# Nanobody replacements against a winged helix-turn-helix target

Target, a winged helix-turn-helix protein: MSTLNNENLLKPKSQQERVIAVCSDGKYRTLDDIQREIKKRFNQFDTTPAISAKLRETGRLFKYGYVKDKYHKINEKTKKACYYYTLKRVSNERS

Starting nanobody, numbered sequentially along the chain: DVQLQASGGGSVQAGGSLRLSCVASQNISKFLQLGWYRQVPGSQRERVALIRGGSTTYAGSVEGRFTISRDNAKNSIYLQMNNLKPEDSAVYYCRAMSYQIYWGQGTQVTVSS

Modelled complex:
Amino acid sequence: MSTLNNENLLKPKSQQERVIAVCSDGKYRTLDDIQREIKKRFNQFDTTPAISAKLRETGRLFKYGYVKDKYHKINEKTKKACYYYTLKRVSNERS
Amino acid sequence: DVQLQASGGGSVQAGGSLRLSCVASQNISKFLQLGWYRQVPGSQRERVALIRGGSTTYAGSVEGRFTISRDNAKNSIYLQMNNLKPEDSAVYYCRAMSYQIYWGQGTQVTVSS
């Protein structure tokens, strides 16, 4: 199974790699938080729709060795769902 | 998207039994893993039981008392919980994994002494 190494995660060369680098550290984040972290770490602006699209490419993520997890919370005032995302290593989930 | 519906929770005295069910909206034969997790307030969800391929594994605290099983024809997974203890009180979640992880909404189990 092919995975990204530490060097690729420190210097990602694609939007997919930036999303993986931010989302694979064990924290759950909203799309807005992922966008802010990509800007902070890599000085790149990825739109939240583009980030969401990369997270929907679950077969490709799996080939890189990652499985997507998400959950939501309902904001009690707005009644709207807020979604949180992370990527977990497939090897860790199989043990 | 896959939906998982967990049920079968309730209140029971210590030493009693409960059977949890989880129905999936899609064919469960396609998942790489099927499992049950549990959570008490303030703690992380912990793995209770897992099916992967033809193998099952259990948390040490439940081994010998709990049995995970599946029925592909009913798109369902089950957790038979015997000899329940107050420490087993938690919200129980079914989980399915393929290229992504899917969770049920949980079912409360309360074991009184």
């Amino acid at each position: 199974m092919s995975t990204l190494n530490n060097e690729n995660l420190l210097k990602p060369k694609s939007q997919q790699e930036r999303v993986i680098a931010v989302c694979s550290d064990g924290k759950y984040r909203t799309l807005d938080d992922i966008q802010r972290e990509i800007k902070k770490r890599f000085n790149q602006f990825d739109t939240t729709p583009a980030i969401s699209a990369k997270l929907r490419e679950t077969g490709r993520l799996f080939k890189y060795g990652y499985v997507k997890d998400k959950y939501h919370k309902i904001n009690e005032k707005t009644k709207k769902a807020c979604y949180y995302y992370t990527l977990k290593r497939v090897s860790n989930e199989r043990s | 998207d896959v939906q998982l519906q967990a049920s079968g929770g309730g209140s029971v005295q210590a030493g009693g039994s409960l059977r949890l069910s989880c129905v999936a909206s899609q064919n469960i034969s396609k998942f790489l893993q099927l499992g049950w997790y549990r959570q008490v307030p303030g703690s992380q969800r912990e793995r209770v039981a897992l099916i992967r391929g033809g193998s099952t594994t259990y948390a040490g605290s439940v081994e010998g008392r709990f049995t995970i099983s599946r029925d592909n024809a009913k798109n369902s997974i089950y957790l038979q919980m015997n000899n329940l203890k107050p420490e087993d009180s938690a919200v129980y979640y079914c989980r399915a994994m393929s290229y992504q992880i899917y969770w049920g909404q949980g079912t409360q189990v309360t074991v009184s002494s």

The structures and binding outcomes described here all come from computational prediction rather than measurement.

## Loop contacts at Phe62 and Arg94 of the target

Q: The binder's Tyr99, in CDR3, rests against Thr58, Gly59 and Phe62 on a target helix. Is Tyr99Val expected to increase affinity for the target?

A: No; little change is expected, and the starting design remains the running best. Valine loses Gly59 but still meets Thr58 and Phe62, which suggests that a small hydrophobic side chain covers enough of this patch.

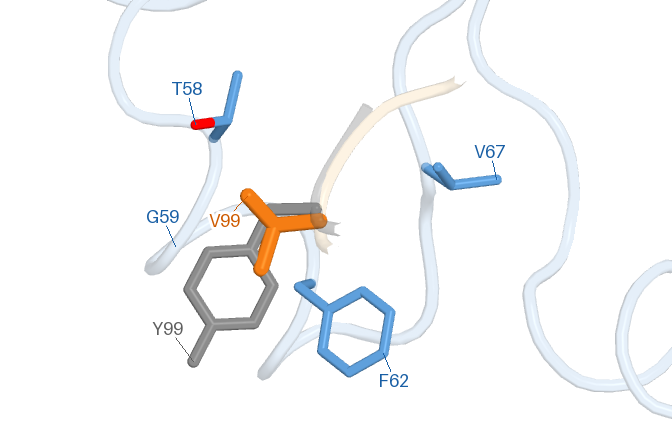
Tyr99Val near the target's Thr58, Gly59 and Phe62, with the old side chain in gray, the new one in orange and target residues in blue. Dashes in these pictures mark polar contacts in a single prediction; the description keeps to bonds found in a majority of the models.

Q: In CDR2, Arg52 hydrogen-bonds to the backbone of the target's Arg94, bringing the two positive side chains close together. Is the Arg52Lys variant predicted to be a stronger binder?

A: No, it is predicted to bind about as well, and is not kept. Lysine retains the hydrogen bond and lies against Arg94. It is also still positive, so the electrostatics probably change little.

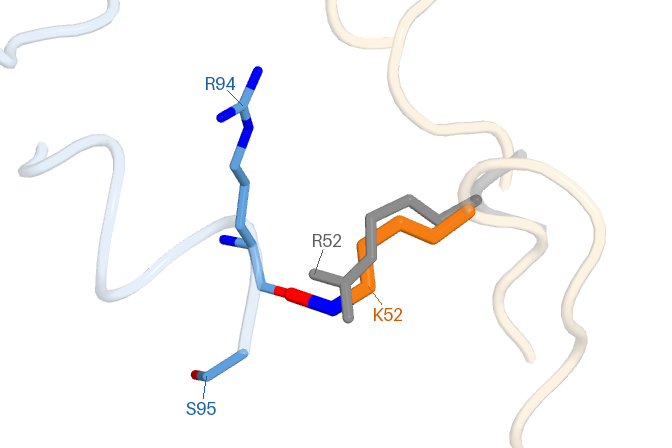
Arg52Lys beside the target's Arg94 and Ser95.

## CDR3 along the target's strand

Q: The binder's Gln100 touches the target's Thr58 and Lys68. Is Gln100Trp a good idea or a bad idea for predicted binding?

A: A bad idea; predicted binding drops sharply. The variant has no reliable placement on the target, so its contacts cannot be read. The rigid double ring may be too bulky for the space between helix and strand.

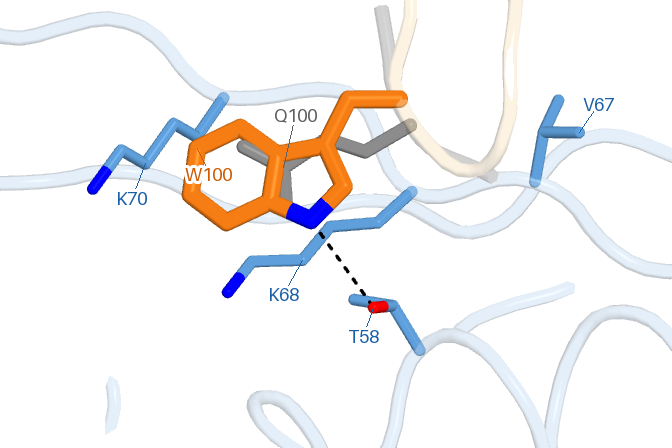
Gln100Trp with the target's Thr58, Val67, Lys68 and Lys70.

Q: The binder's Ile101 sits against Val67 and Asp69 on a target strand, and forms a backbone-to-backbone hydrogen bond with Lys68. Say we engineer in Ile101Arg. Is a gain, a loss or no real change in binding predicted?

A: A large loss is predicted, and no dependable pose emerges. Arginine could in principle pair with Asp69, but it puts a charge where a hydrophobic side chain covered Val67, and that probably costs more than it returns.

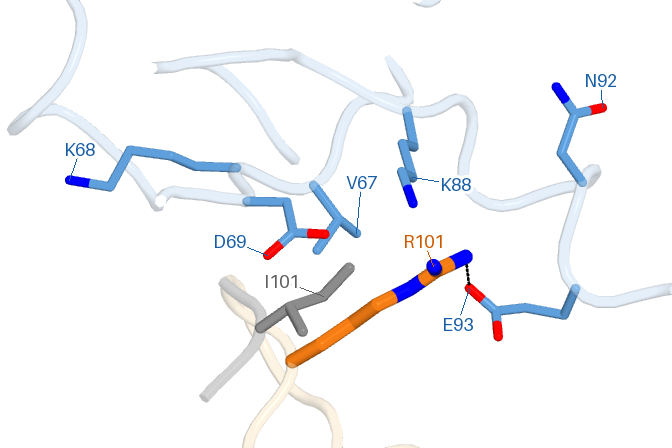
Ile101Arg among the target's Val67, Lys68, Asp69, Lys88 and Glu93.

Q: Lysine is a slimmer positive residue to put in place of Ile101, next to the target's Val67 and Asp69. Is the Ile101Lys variant modelled as a stronger binder than the running best?

A: No, it is modelled as far weaker, again with an uncertain placement. Since both positive residues fail, arginine's broad tip is unlikely to be the whole problem.

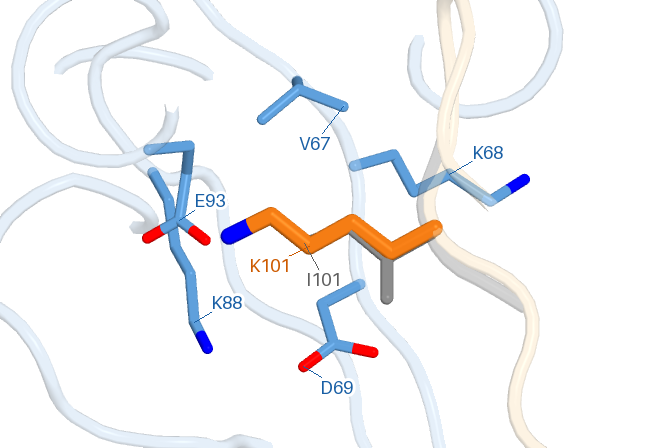
Ile101Lys laid onto the earlier design's pose, near the target's Val67, Lys68, Asp69 and Lys88.

Q: Is Ile101Glu, which brings a negative charge to the same contact with the target's Val67 and Asp69, expected to increase affinity?

A: No; a large decrease is expected, with no convincing bound arrangement. Glutamate may be repelled by Asp69. More generally, charges of both signs fare badly here, perhaps because they must shed water to lie against the strand.

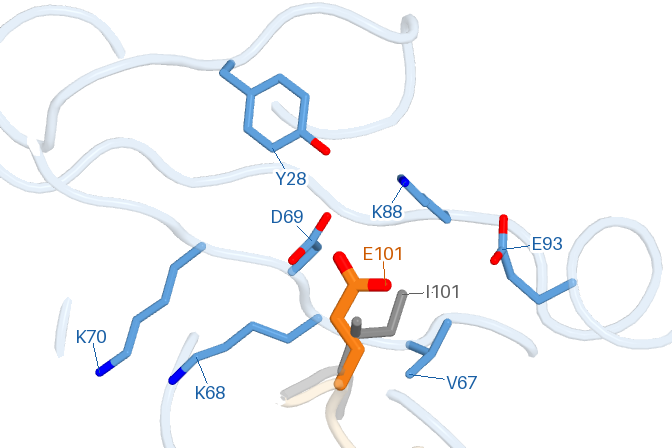
Ile101Glu laid onto the earlier design's pose, near the target's Val67, Asp69, Lys88 and Glu93.

Q: Ser98, also in CDR3, only grazes the target's Phe62 and Val67. Is the Ser98Ile variant predicted to be a stronger binder?

A: No, it is predicted to be much weaker, and it finds no settled position on the target. Serine's faint contacts do not explain so large an effect. Isoleucine branches right next to the backbone, which may disturb the shape of the loop.

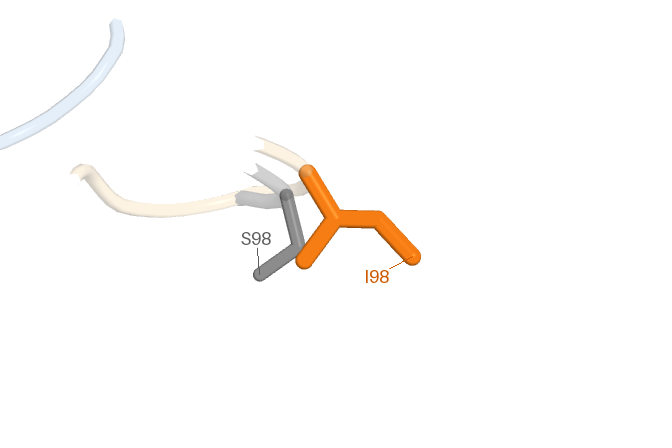
Ser98Ile, with no target residue close enough to be drawn.

Q: Gln100Asn shortens the binder side chain that meets the target's Thr58 and Lys68, while keeping its amide. Is that a good idea or a bad idea for predicted binding?

A: A bad idea; predicted binding drops, though less than with tryptophan. Asparagine only brushes Thr58, Val67 and Lys68. It seems to give up glutamine's packing without supplying anything in its place.

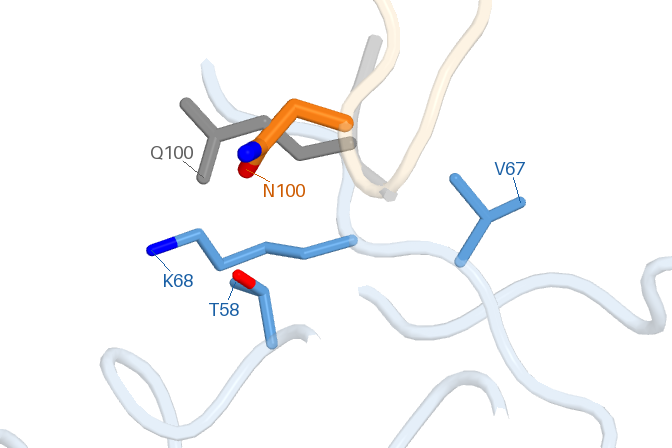
Gln100Asn beside the target's Thr58, Val67 and Lys68.

Q: Say we instead engineer Gln100Thr into that spot between the target's Thr58 and Lys68. Is a gain, a loss or no real change in binding predicted?

A: No real change is predicted, so glutamine stays. Threonine loses Thr58 but holds on to Lys68, and the binder's neighboring Tyr99 gains a backbone-to-backbone hydrogen bond with Lys68. A short residue apparently works here if it preserves close contact with the strand.

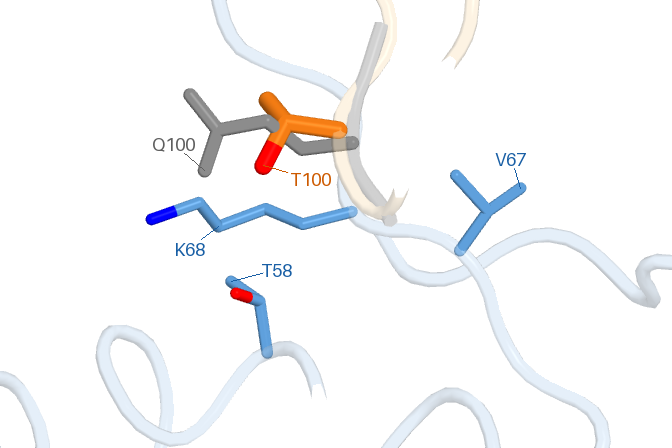
Gln100Thr beside the target's Thr58, Val67 and Lys68.

Q: Ile101Trp puts a large, uncharged side chain where the binder's isoleucine covers the target's Val67 and Asp69. Is this variant modelled as a stronger binder than the running best?

A: No, it is modelled as far weaker and cannot be placed with confidence. Being hydrophobic is evidently not enough. The wide fused rings may crowd the strand and upset the backbone pairing with Lys68.

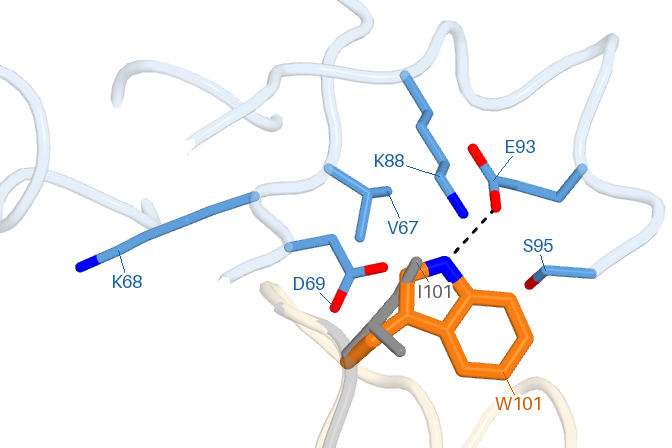
Ile101Trp among the target's Val67, Lys68, Asp69, Lys88 and Glu93.

Q: Is Ile101Tyr, which sets a single ring and a hydroxyl at that contact with the target's Val67 and Asp69, expected to increase affinity?

A: No; about the same affinity is expected, and isoleucine stays. Tyrosine keeps both contacts and the backbone bond to Lys68. It also reaches the target's Lys88 and Glu93, hydrogen-bonding to the latter, while the binder's Met97 loses touch with Glu93. The gains and the loss may cancel. Taken together, the variants suggest a site for an uncharged side chain narrower than tryptophan.

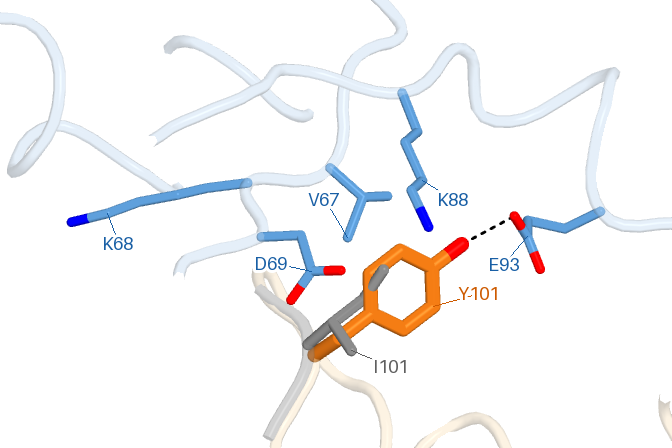
Ile101Tyr among the target's Val67, Asp69, Lys88 and Glu93.

## Positions across the three CDR loops

Q: The binder's Thr57, in CDR2, has no lasting contact with the target. Is the Thr57Ser variant predicted to be a stronger binder?

A: No, it is predicted to bind about as well, and is set aside. Serine makes no steady contact either, as might be expected of a small change away from the interface. The binder's Gln100 slips off the target's Thr58, at no apparent cost.

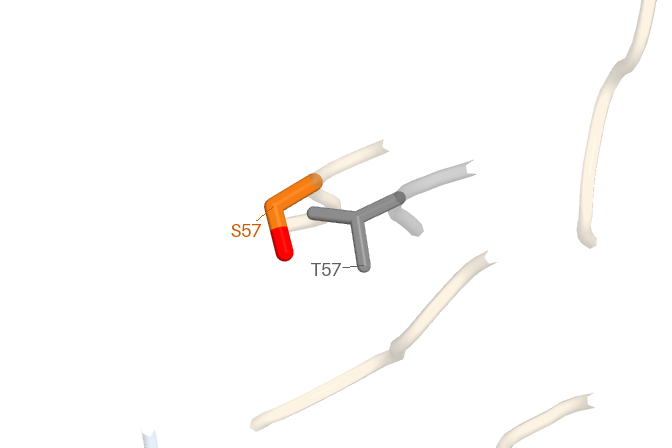
Thr57Ser, with no target residue near enough to appear.

Q: Ser98Met puts a long, flexible side chain at the CDR3 position that skims the target's Phe62 and Val67. Is it a good idea or a bad idea for predicted binding?

A: Neither, really; predicted binding holds steady, and serine stays. Methionine touches the same two residues just as lightly. Because it is unbranched, its tolerance fits the idea that isoleucine's trouble is shape rather than size.

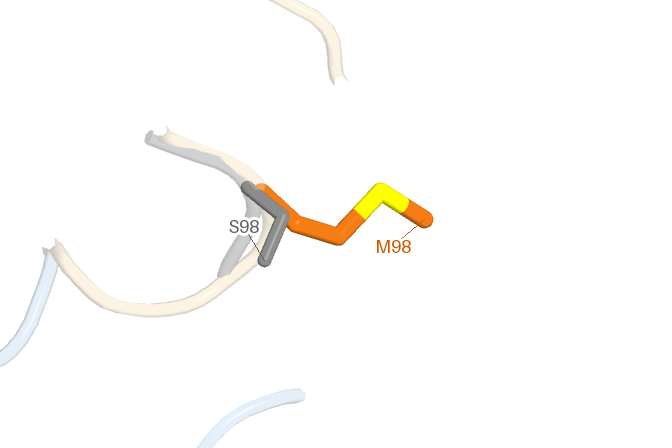
Ser98Met, with no target residue within drawing range.

Q: In CDR1, Leu32 leans on the target's Phe62. Say we engineer in Leu32Asn. Is a gain, a loss or no real change in binding predicted?

A: No real change is predicted, and leucine is retained. The polar asparagine hardly reaches Phe62, and the binder's Gln100 again loses the target's Thr58. Leucine's hydrophobic contact therefore seems to contribute little in this design.

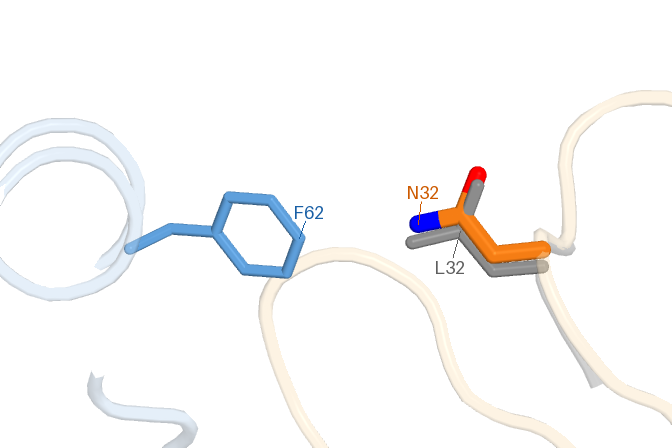
Leu32Asn next to the target's Phe62.

## Around the target's Glu93 and Arg94

Q: The binder's Arg95, in CDR3, forms a salt bridge with the target's Glu93, but also lies near the positive Lys88. Is the Arg95Ser variant modelled as a stronger binder than the running best?

A: No, it is modelled as far weaker, with no trustworthy pose. Serine is too short and too neutral to replace the salt bridge, which probably matters much more than any repulsion from Lys88.

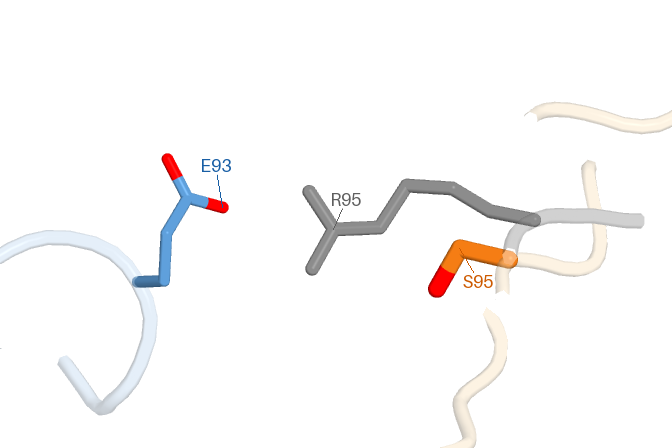
Arg95Ser near the target's Glu93.

Q: Arg95Glu reverses the binder's charge facing the target's Glu93 and Lys88. Is it expected to increase affinity?

A: No; a decrease is expected, and the placement is again uncertain. Glutamate could attract Lys88, but like serine it cannot form the salt bridge with Glu93, the likely cause of both losses. Without a reliable pose, it is unclear why this drop is the smaller one.

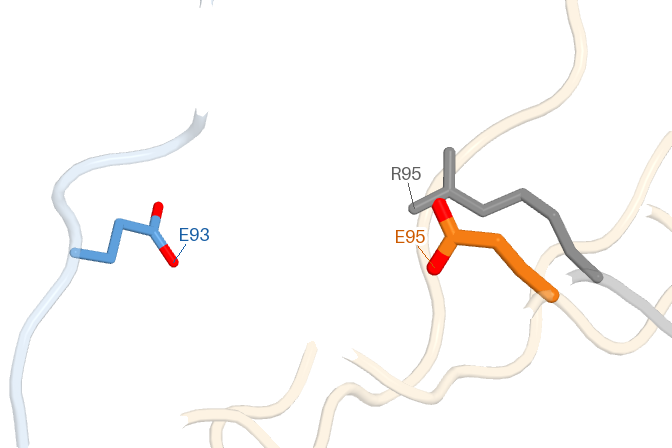
Arg95Glu near the target's Glu93.

Q: In CDR1, Gln33 hydrogen-bonds to the backbone of the target's Glu93. Is the Gln33Asp variant predicted to be a stronger binder?

A: Yes, it is predicted to be stronger, and it becomes the running best. Aspartate gives up the hydrogen bond and only grazes Glu93. Elsewhere, the binder's Met97 gains contact with the target's Arg94, while Gln100 loses Thr58. These contacts do not fully explain the gain, but a negative charge near the positive Arg94 is a plausible contributor.

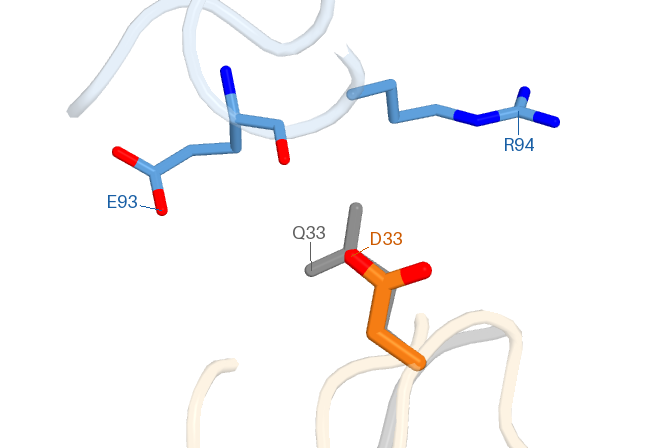
Gln33Asp beside the target's Glu93 and Arg94.

Q: With Asp33 in place, the binder's Arg52 hydrogen-bonds to the backbone of the target's Glu93 and Arg94, and lies against Arg94. Is Arg52Gln a good idea or a bad idea for predicted binding?

A: A good idea; predicted affinity rises, and Gln33Asp/Arg52Gln becomes the running best. Glutamine loses the bond to Glu93 but keeps both interactions with Arg94. The likely benefit is the removal of a positive charge beside the target's arginine. That fits the lack of gain from lysine, although lysine was tried before Asp33 was present.

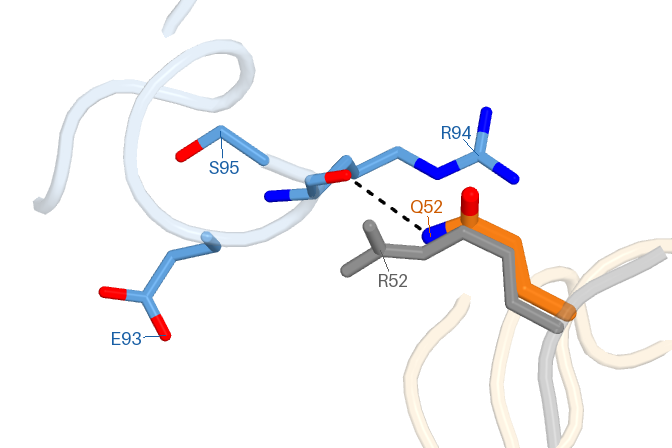
Arg52Gln beside the target's Glu93, Arg94 and Ser95.

## CDR3 beside the target's Lys68

Q: In the running best, Gln100 touches the target's Thr58 and Lys68 and also hydrogen-bonds to Lys68. Say we engineer Gln100Thr into this background. Is a gain, a loss or no real change in binding predicted?

A: No real change is predicted, so the replacement is not carried forward. Threonine still rests on Lys68 but loses the hydrogen bond and the Thr58 contact. As before, staying close to Lys68 appears to be sufficient.

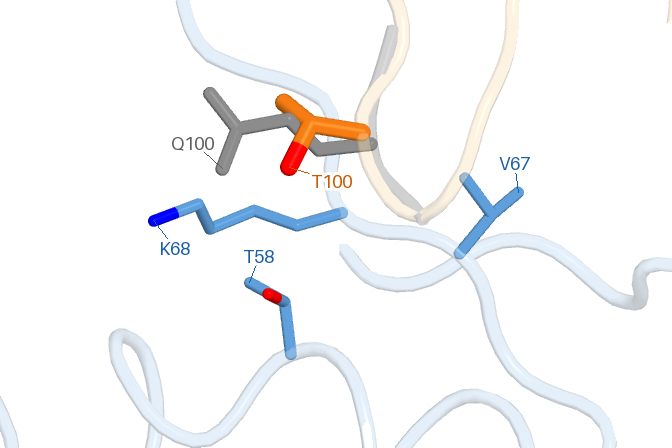
Gln100Thr in the Gln33Asp/Arg52Gln background, beside the target's Thr58, Val67 and Lys68.

## What this target wants from a binder

The overall best design is Gln33Asp/Arg52Gln: DVQLQASGGGSVQAGGSLRLSCVASQNISKFLDLGWYRQVPGSQRERVALIQGGSTTYAGSVEGRFTISRDNAKNSIYLQMNNLKPEDSAVYYCRAMSYQIYWGQGTQVTVSS

It is predicted to bind far better than the starting design, with moderate confidence in the modelled interface. In this complex the binder's Asp33 forms a salt bridge with the target's Arg94, supporting the electrostatic reading of that replacement.

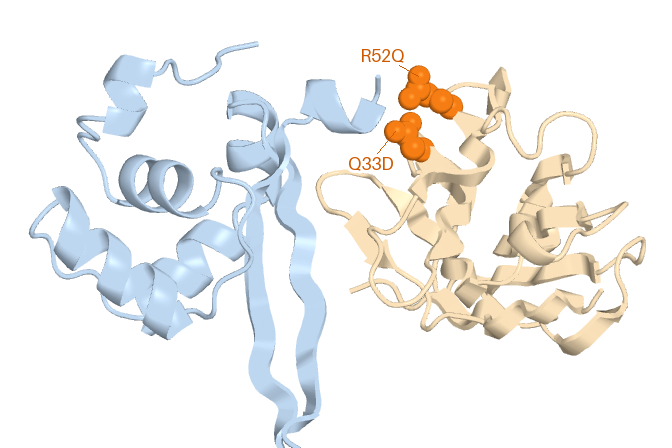
The whole final complex, with the target in pale blue, the binder in pale orange and the replaced side chains, Asp33 and Gln52, as orange spheres.

The predictions favor a binder that complements the charges of the target's Glu93 and Arg94. That means keeping arginine at binder position 95 to pair with Glu93, while surrounding Arg94 with an acidic residue at 33 and a neutral hydrogen-bonding residue at 52.

Along the target's Val67, Lys68 and Asp69, the predictions favor isoleucine or tyrosine at binder position 101, preserving the backbone pairing, and glutamine or threonine at 100. The binder's Met97 also packs against the target's Val67 and Arg94, and its framework residues Arg47 and Trp103 hydrogen-bond to the Ser95 backbone and Asp69, respectively, though none of the three was varied.

The patch around the target's Phe62 looks more forgiving, accepting valine at binder position 99 or asparagine at 32 without predicted gain or loss. The replacements that the predictions disfavor are charged residues or tryptophan at 101, tryptophan or asparagine at 100, isoleucine at 98, and serine or glutamate in place of Arg95.